Reading a minibinder interface, edit by edit

Our target is the Rv0078-like C-terminal domain-containing transcriptional regulator from Pseudomonadota, possibly just one domain of it: MSHRLHAISSKAKDPWRGFVDENIAYIEMALEPEIQRIFLRDGPAVLGDPSSWPSQSECNRSMTENLGRLKKDGVIIDVDPEGAARLLSGAALHAAQWIAHADNPAATSKHAVKAFKALLDGLLTRAKQGPARVSRAGRLERGD

Our starting design is a minibinder of 63 residues: MTDAEFDAFVARFNRRLLGSFDAYLNDPDALSDRNRRRLRRLRRRLARLRARFVRQYERRIAA

Folding the sequences together gives this model.
Amino acid sequence: MSHRLHAISSKAKDPWRGFVDENIAYIEMALEPEIQRIFLRDGPAVLGDPSSWPSQSECNRSMTENLGRLKKDGVIIDVDPEGAARLLSGAALHAAQWIAHADNPAATSKHAVKAFKALLDGLLTRAKQGPARVSRAGRLERGD
Amino acid sequence: MTDAEFDAFVARFNRRLLGSFDAYLNDPDALSDRNRRRLRRLRRRLARLRARFVRQYERRIAA
Repeated sequence: MSHRLHAISSKAKDPWRGFVDENIAYIEMALEPEIQRIFLRDGPAVLGDPSSWPSQSECNRSMTENLGRLKKDGVIIDVDPEGAARLLSGAALHAAQWIAHADNPAATSKHAVKAFKALLDGLLTRAKQGPARVSRAGRLERGD
Repeated sequence: MTDAEFDAFVARFNRRLLGSFDAYLNDPDALSDRNRRRLRRLRRRLARLRARFVRQYERRIAA
């Protein structure tokens, strides 16, 4: 029990990495056959369309709070945190569904995770991106 | 997998997976009695799956 609370505290040392890792862990749950059966077959048979489930609203709310903190801390660019949260949570849900329905879920998962990381990196401010990306436009203006 | 990564996995499992079903189970008017029983069975399956992941992780870090 206590080491898990300490791990949560340790994740606070790099909140961006923690945010990225949580989303990747969610997407990769789709590799588990029992998750596929529950969320793509058995759950919808009882509850209907997953996009309307209350969990999607709760995910949006939780992610909005995380992105709001990241924005306040200068980690991500100046976008509306709720808008970003809705797009990212929707993308994560679609990635999980794509993986679960794929002919080769493991290979699809690698593609989905790589693409999702690239989308997430697009939210980083210049100060949090690699030095080459941050200064590239400036070098070009100076005649690089 | 690190301890931080595993804790993130469990937190998301609880929030996104179990939380979805609990929202319906906590609303007395959301489902018929039959569908409420079906959803409770699905929730138990998720809880067993979570327990399996926890045991697998604990074995890995103990090795």

The site is largely helical. The target presents a hydrophobic stretch, including M29, I35, I38, F39, V46, L47 and W53, bordered by charged residues such as E22, E32, E34, R37 and D42. The binder lays two helices across it, joined by a loop. Every structure and every effect on binding here is computed, and none is measured. Each round edits the working design, the best binder so far, which at first is the starting design.

We begin with Y24D and E58D together, and predicted affinity falls sharply. Y24, in the binder's first helix, rests against the target's L47, W53 and P54, while the binder's E58, in the second helix, has no lasting contact. The variant cannot be placed reliably. Trading an aromatic ring for a short acid beside hydrophobic residues is the likelier cause, though the edits are not separated.

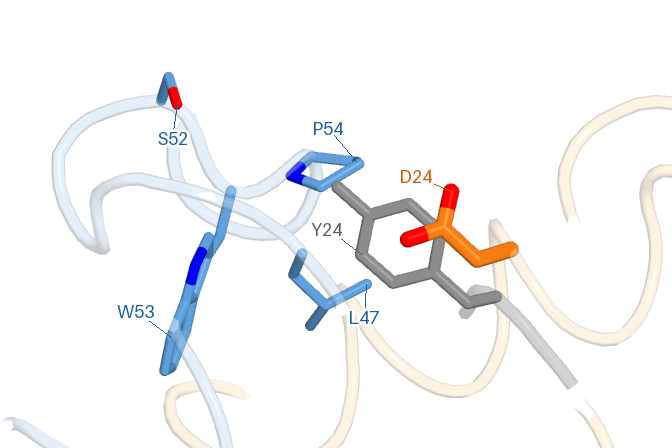
Y24D beside the target's L47, W53 and P54, with the old side chain gray, the new one orange and target residues blue. Only one of the repeated predictions is pictured each time, with dashes for its possible hydrogen bonds; a bond that most other predictions lack is treated as absent in the text.

Next comes R12K, in the first helix, and predicted affinity falls. Lysine keeps the positive charge and lies against the target's E22 and Y26, just as arginine does. The binder even adds contacts elsewhere, from R16 to the target's S55 and from S20 to the target's W53. These contacts do not explain the decline.

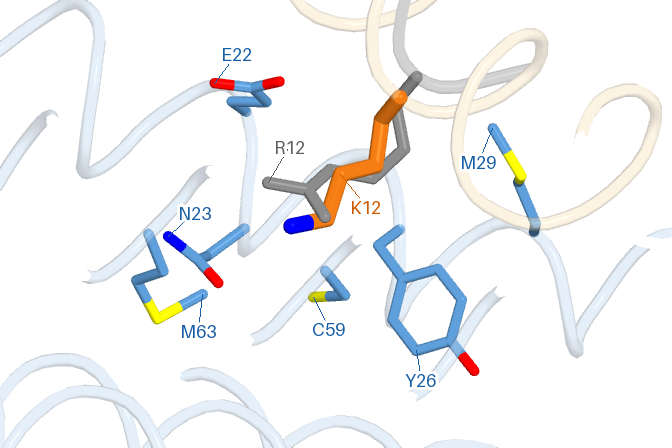
R12K with the target's E22, Y26 and neighboring residues.

With L39I, in the second helix, the modelled interface deteriorates. Leucine meets the target's L47, and isoleucine reaches V46 as well, but the binder settles differently. Salt bridges form along its first helix, while its F9 leaves the target's M29 and its L31 leaves the target's L47. Branching closer to the backbone may fit less well here, even at the same size.

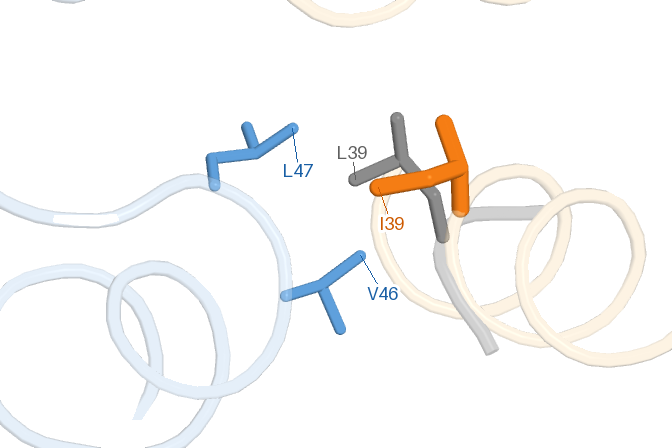
L39I next to the target's V46 and L47.

Now we pair Y24R with L39F, and predicted affinity drops steeply. Both original residues lean on the target's L47, and with both replaced no dependable arrangement emerges. One edit brings charge to a hydrophobic patch and the other brings a bulky ring. Either could be responsible.

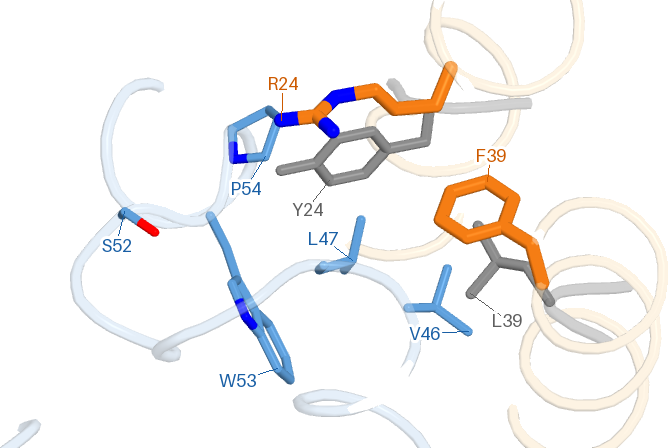
Y24R and L39F around the target's V46, L47, W53 and P54.

The following round tries N35H, and the modelled interface deteriorates badly. Asparagine, early in the second helix, touches the target's V46, and so does histidine. However, the binder moves, and its F9 and F53 lose the target's M29 and E32, respectively. Perhaps accommodating the ring disturbs the far end of the interface.

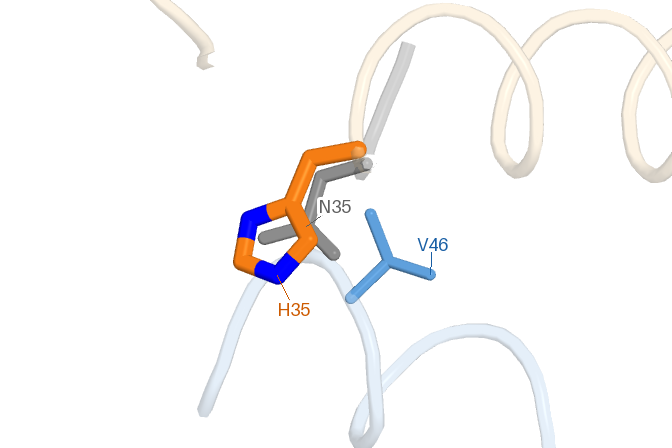
N35H beside the target's V46.

L49K brings a large fall in predicted affinity. Leucine, farther along the second helix, sits against the target's E32, E34 and I35. Those acids might seem to invite a lysine, yet the variant finds no convincing position. I would infer that nonpolar contact with the target's I35 and the glutamate stems is worth more than a matching charge.

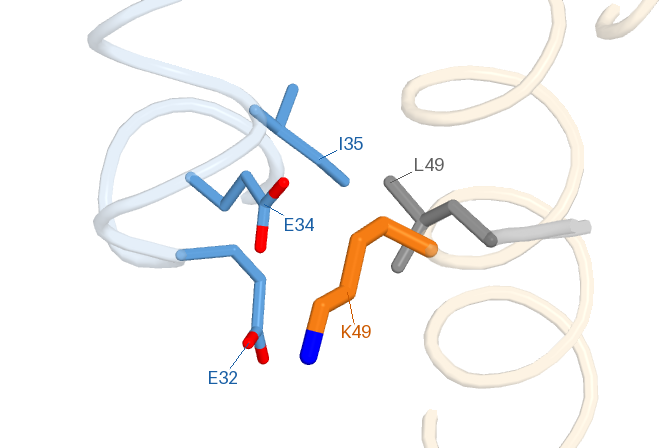
L49K among the target's E32, E34 and I35.

For L42H, the modelled interface deteriorates severely. This second-helix leucine lies against the target's D42. Histidine could in principle hydrogen-bond to an aspartate, but the placement of the binder becomes uncertain. A residue next to an acid may still be serving mainly as a hydrophobic filler.

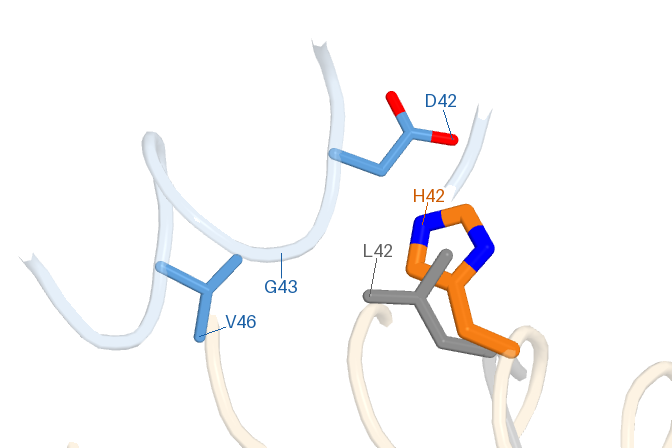
L42H near the target's D42, G43 and V46.

We return to the binder's position 39 with L39W, and predicted affinity falls a long way. Leucine's contact with the target's L47 gives way to a complex that cannot be modelled with confidence. Tryptophan is hydrophobic too, so its size and shape are the probable trouble.

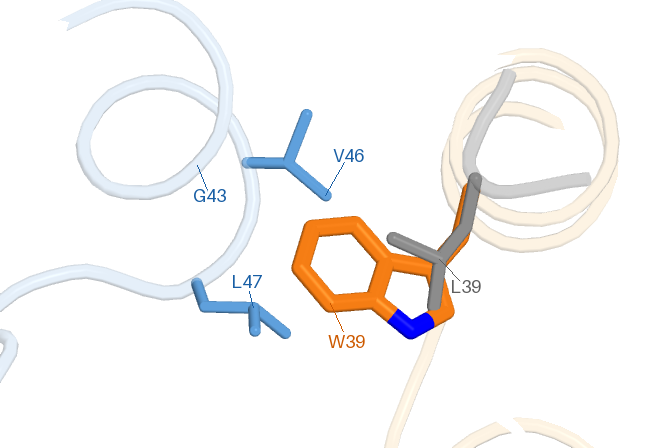
L39W with the target's G43, V46 and L47.

Then we try R12Q, and predicted affinity rises. Glutamine stays against the target's E22 but gives up Y26. Meanwhile the binder's L17 gains the target's I35, and its S20 gains the target's W53, although that second gain also came with lysine. Taken together, the variants suggest that a shorter, neutral side chain suits this position, despite the nearby acid. R12Q enters the working design.

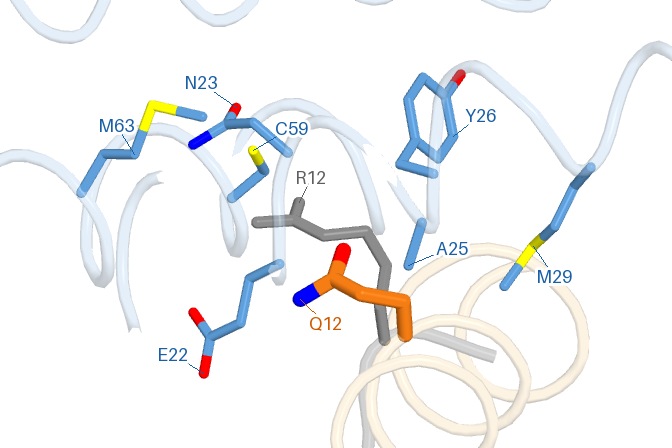
R12Q with the target's E22, Y26 and surrounding residues.

With L31Q, in the binder's loop, the modelled interface deteriorates greatly. Leucine rests on the target's L47, whereas glutamine only grazes V46. The binder's L39 picks up the target's V46, apparently without making up the loss. Even a loop residue can be part of the hydrophobic cover.

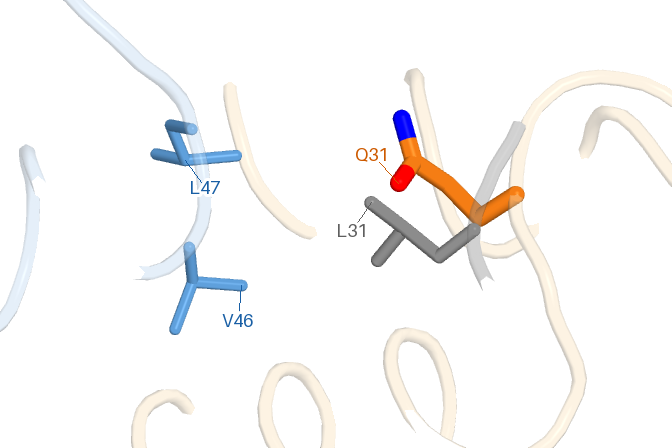
L31Q beside the target's V46 and L47.

Predicted affinity plunges with L17K. In the working design, this first-helix leucine nestles among the target's M29, I35 and F39. With lysine there is no trustworthy placement, plausibly because burying a charge among nonpolar side chains costs it water and offers no partner in return.

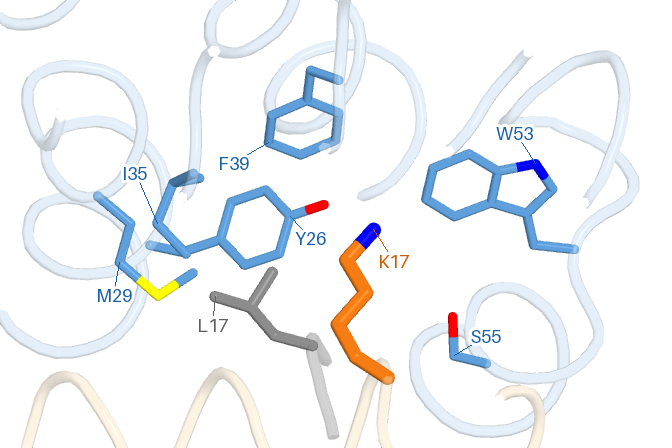
L17K among the target's M29, I35, F39 and nearby residues.

One helical turn along, we make F21I, and predicted affinity falls heavily. Phenylalanine spans the target's I38, L47 and W53, while isoleucine merely brushes L47. The binder's L17 also loses the target's I35 and F39, and its L31 loses the target's L47, with small gains elsewhere. The ring seems to provide reach that a smaller hydrophobic residue lacks.

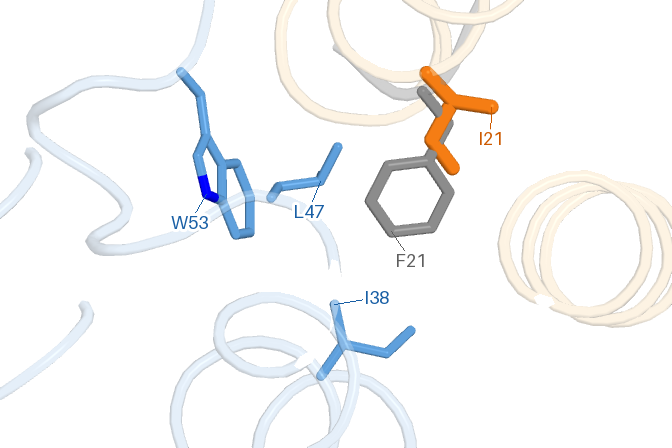
F21I facing the target's I38, L47 and W53.

Next is L39D, and the modelled interface deteriorates drastically. A short acid replaces the leucine beside the target's L47, and the binder has no reliable position. Alongside isoleucine and tryptophan, this suggests that the position needs both nonpolar chemistry and a particular shape.

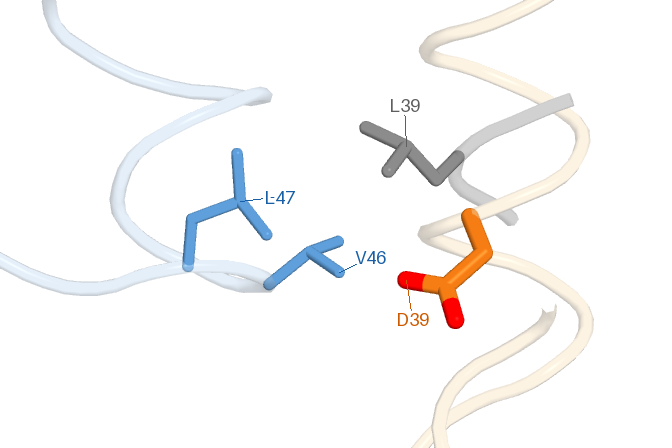
L39D near the target's V46 and L47, with the variant laid onto the earlier design's pose.

With N14L, in the first helix, the modelled interface improves. Asparagine has no persistent contact, and leucine only lightly meets the target's I35. The binder also repositions. Its M1 reaches the target's D21 and A25, and its F6 reaches A25 too, while its Q12 leaves the target's E22 and its R16 leaves the target's Y26 and C59. The benefit may come from this reseating, or from leucine's greater preference for helices. We carry N14L forward.

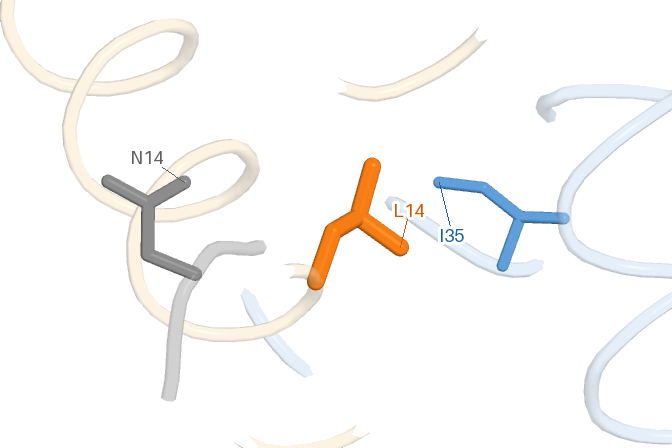
N14L next to the target's I35.

Combining F21M with R45Y sends predicted affinity far down. Of phenylalanine's partners on the target, methionine keeps only L47. In the second helix, arginine forms salt bridges with the target's E34 and D42 and touches I38, whereas tyrosine just skims E34 and R37. The binder's L17 and L31 again lose hydrophobic contacts. This resembles F21I, but we cannot divide the blame between the edits.

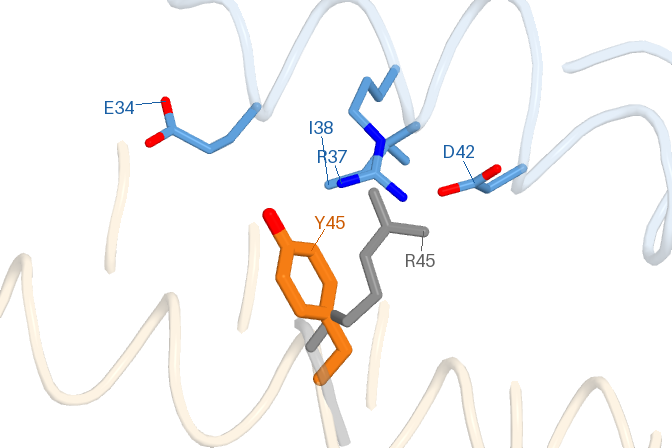
R45Y among the target's E34, R37, I38 and D42.

Now we combine F6Y with R45E, and predicted affinity rises. In the first helix, phenylalanine touches the target's A25, E28 and M29, while tyrosine keeps A25 and hydrogen-bonds to E32. Arginine at binder position 45 bridges to the target's E34 and D42 but sits close to the like-charged R37. Glutamate gives up those bridges and pairs with R37 instead. The binder's R52 now bridges to the target's E34, and its Y24 gains the target's W53, though its F53 loses the target's E32. The new hydrogen bond, the rearranged charges or both could account for the gain, and both edits join the working design.

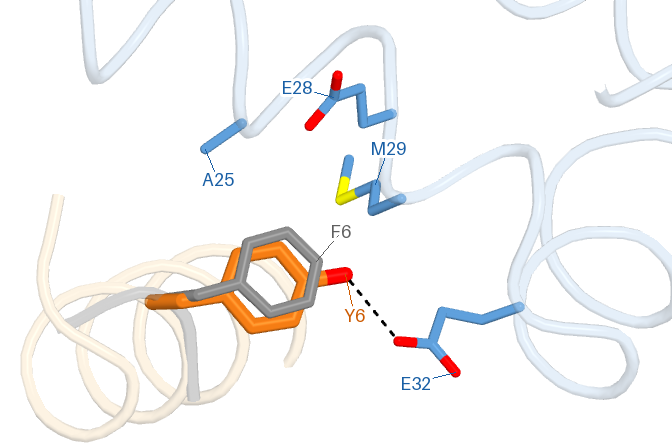
F6Y with the target's A25, E28, M29 and E32.

With S20V, the modelled interface deteriorates dramatically. This first-helix serine hydrogen-bonds to the target's S55, including its backbone. Valine has no hydroxyl and holds no consistent contact, and the binder's Y24, L49 and R52 lose contacts as well. The small polar residue probably helps hold the helix in register.

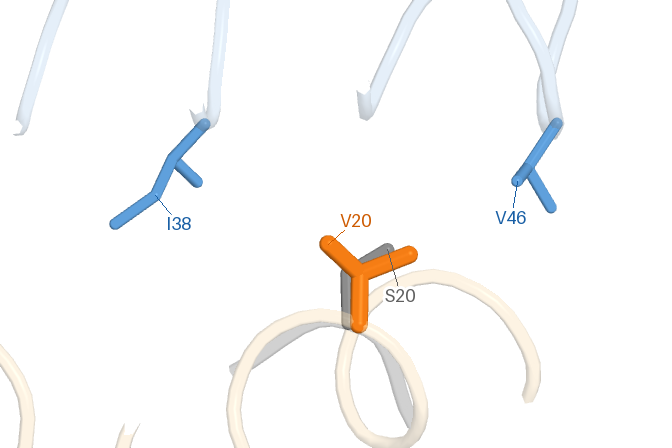
S20V with the target's I38 and V46, the old binder laid onto the new pose.

F9Y leaves predicted affinity essentially unchanged. Both rings lie against the target's E22, A25 and Y26, and the added hydroxyl finds no evident partner. The binder's L49 loses the target's I35, with little apparent consequence. The working design keeps its phenylalanine.

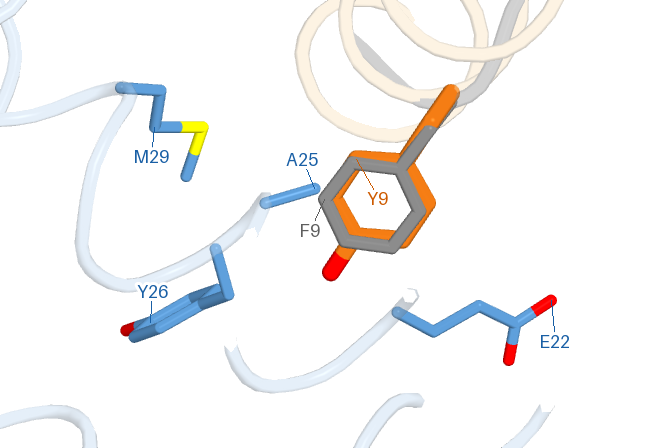
F9Y against the target's E22, A25, Y26 and M29.

The best design overall therefore carries F6Y, R12Q, N14L and R45E. Its interface is modelled with confidence, and its predicted affinity is far above that of the start: MTDAEYDAFVAQFLRRLLGSFDAYLNDPDALSDRNRRRLRRLRRELARLRARFVRQYERRIAA

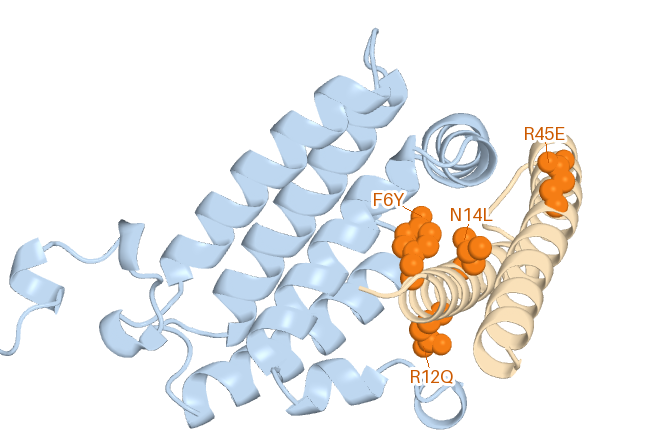
The whole final complex, with the target pale blue, the binder pale orange and side chains that differ from the start as orange spheres.

So what does this target want? The predictions favor a closely fitted hydrophobic center. That means phenylalanine at binder position 21, spanning the target's I38, L47 and W53, and leucine at 17, by the target's F39. Leucines at binder positions 31 and 39 cover the target's L47, as does the tyrosine at 24, although that tyrosine is only ever edited in pairs. Leucine is also preferred at 42 and 49, even with target acids alongside.

Around that center, the predictions favor serine at binder position 20 for hydrogen bonding to the target's S55, asparagine over histidine at 35, neutral glutamine at 12 and leucine at 14. Tyrosine at 6 and glutamate at 45 are favored as a pair, facing the target's E32 and R37. Either phenylalanine or tyrosine serves at 9.

The predictions argue against putting charged or polar groups in place of the interface leucines, shrinking the binder's F21, reshaping its L39 or removing the hydroxyl of its S20. They also caution against choosing a positive side chain simply because the target has an acid nearby.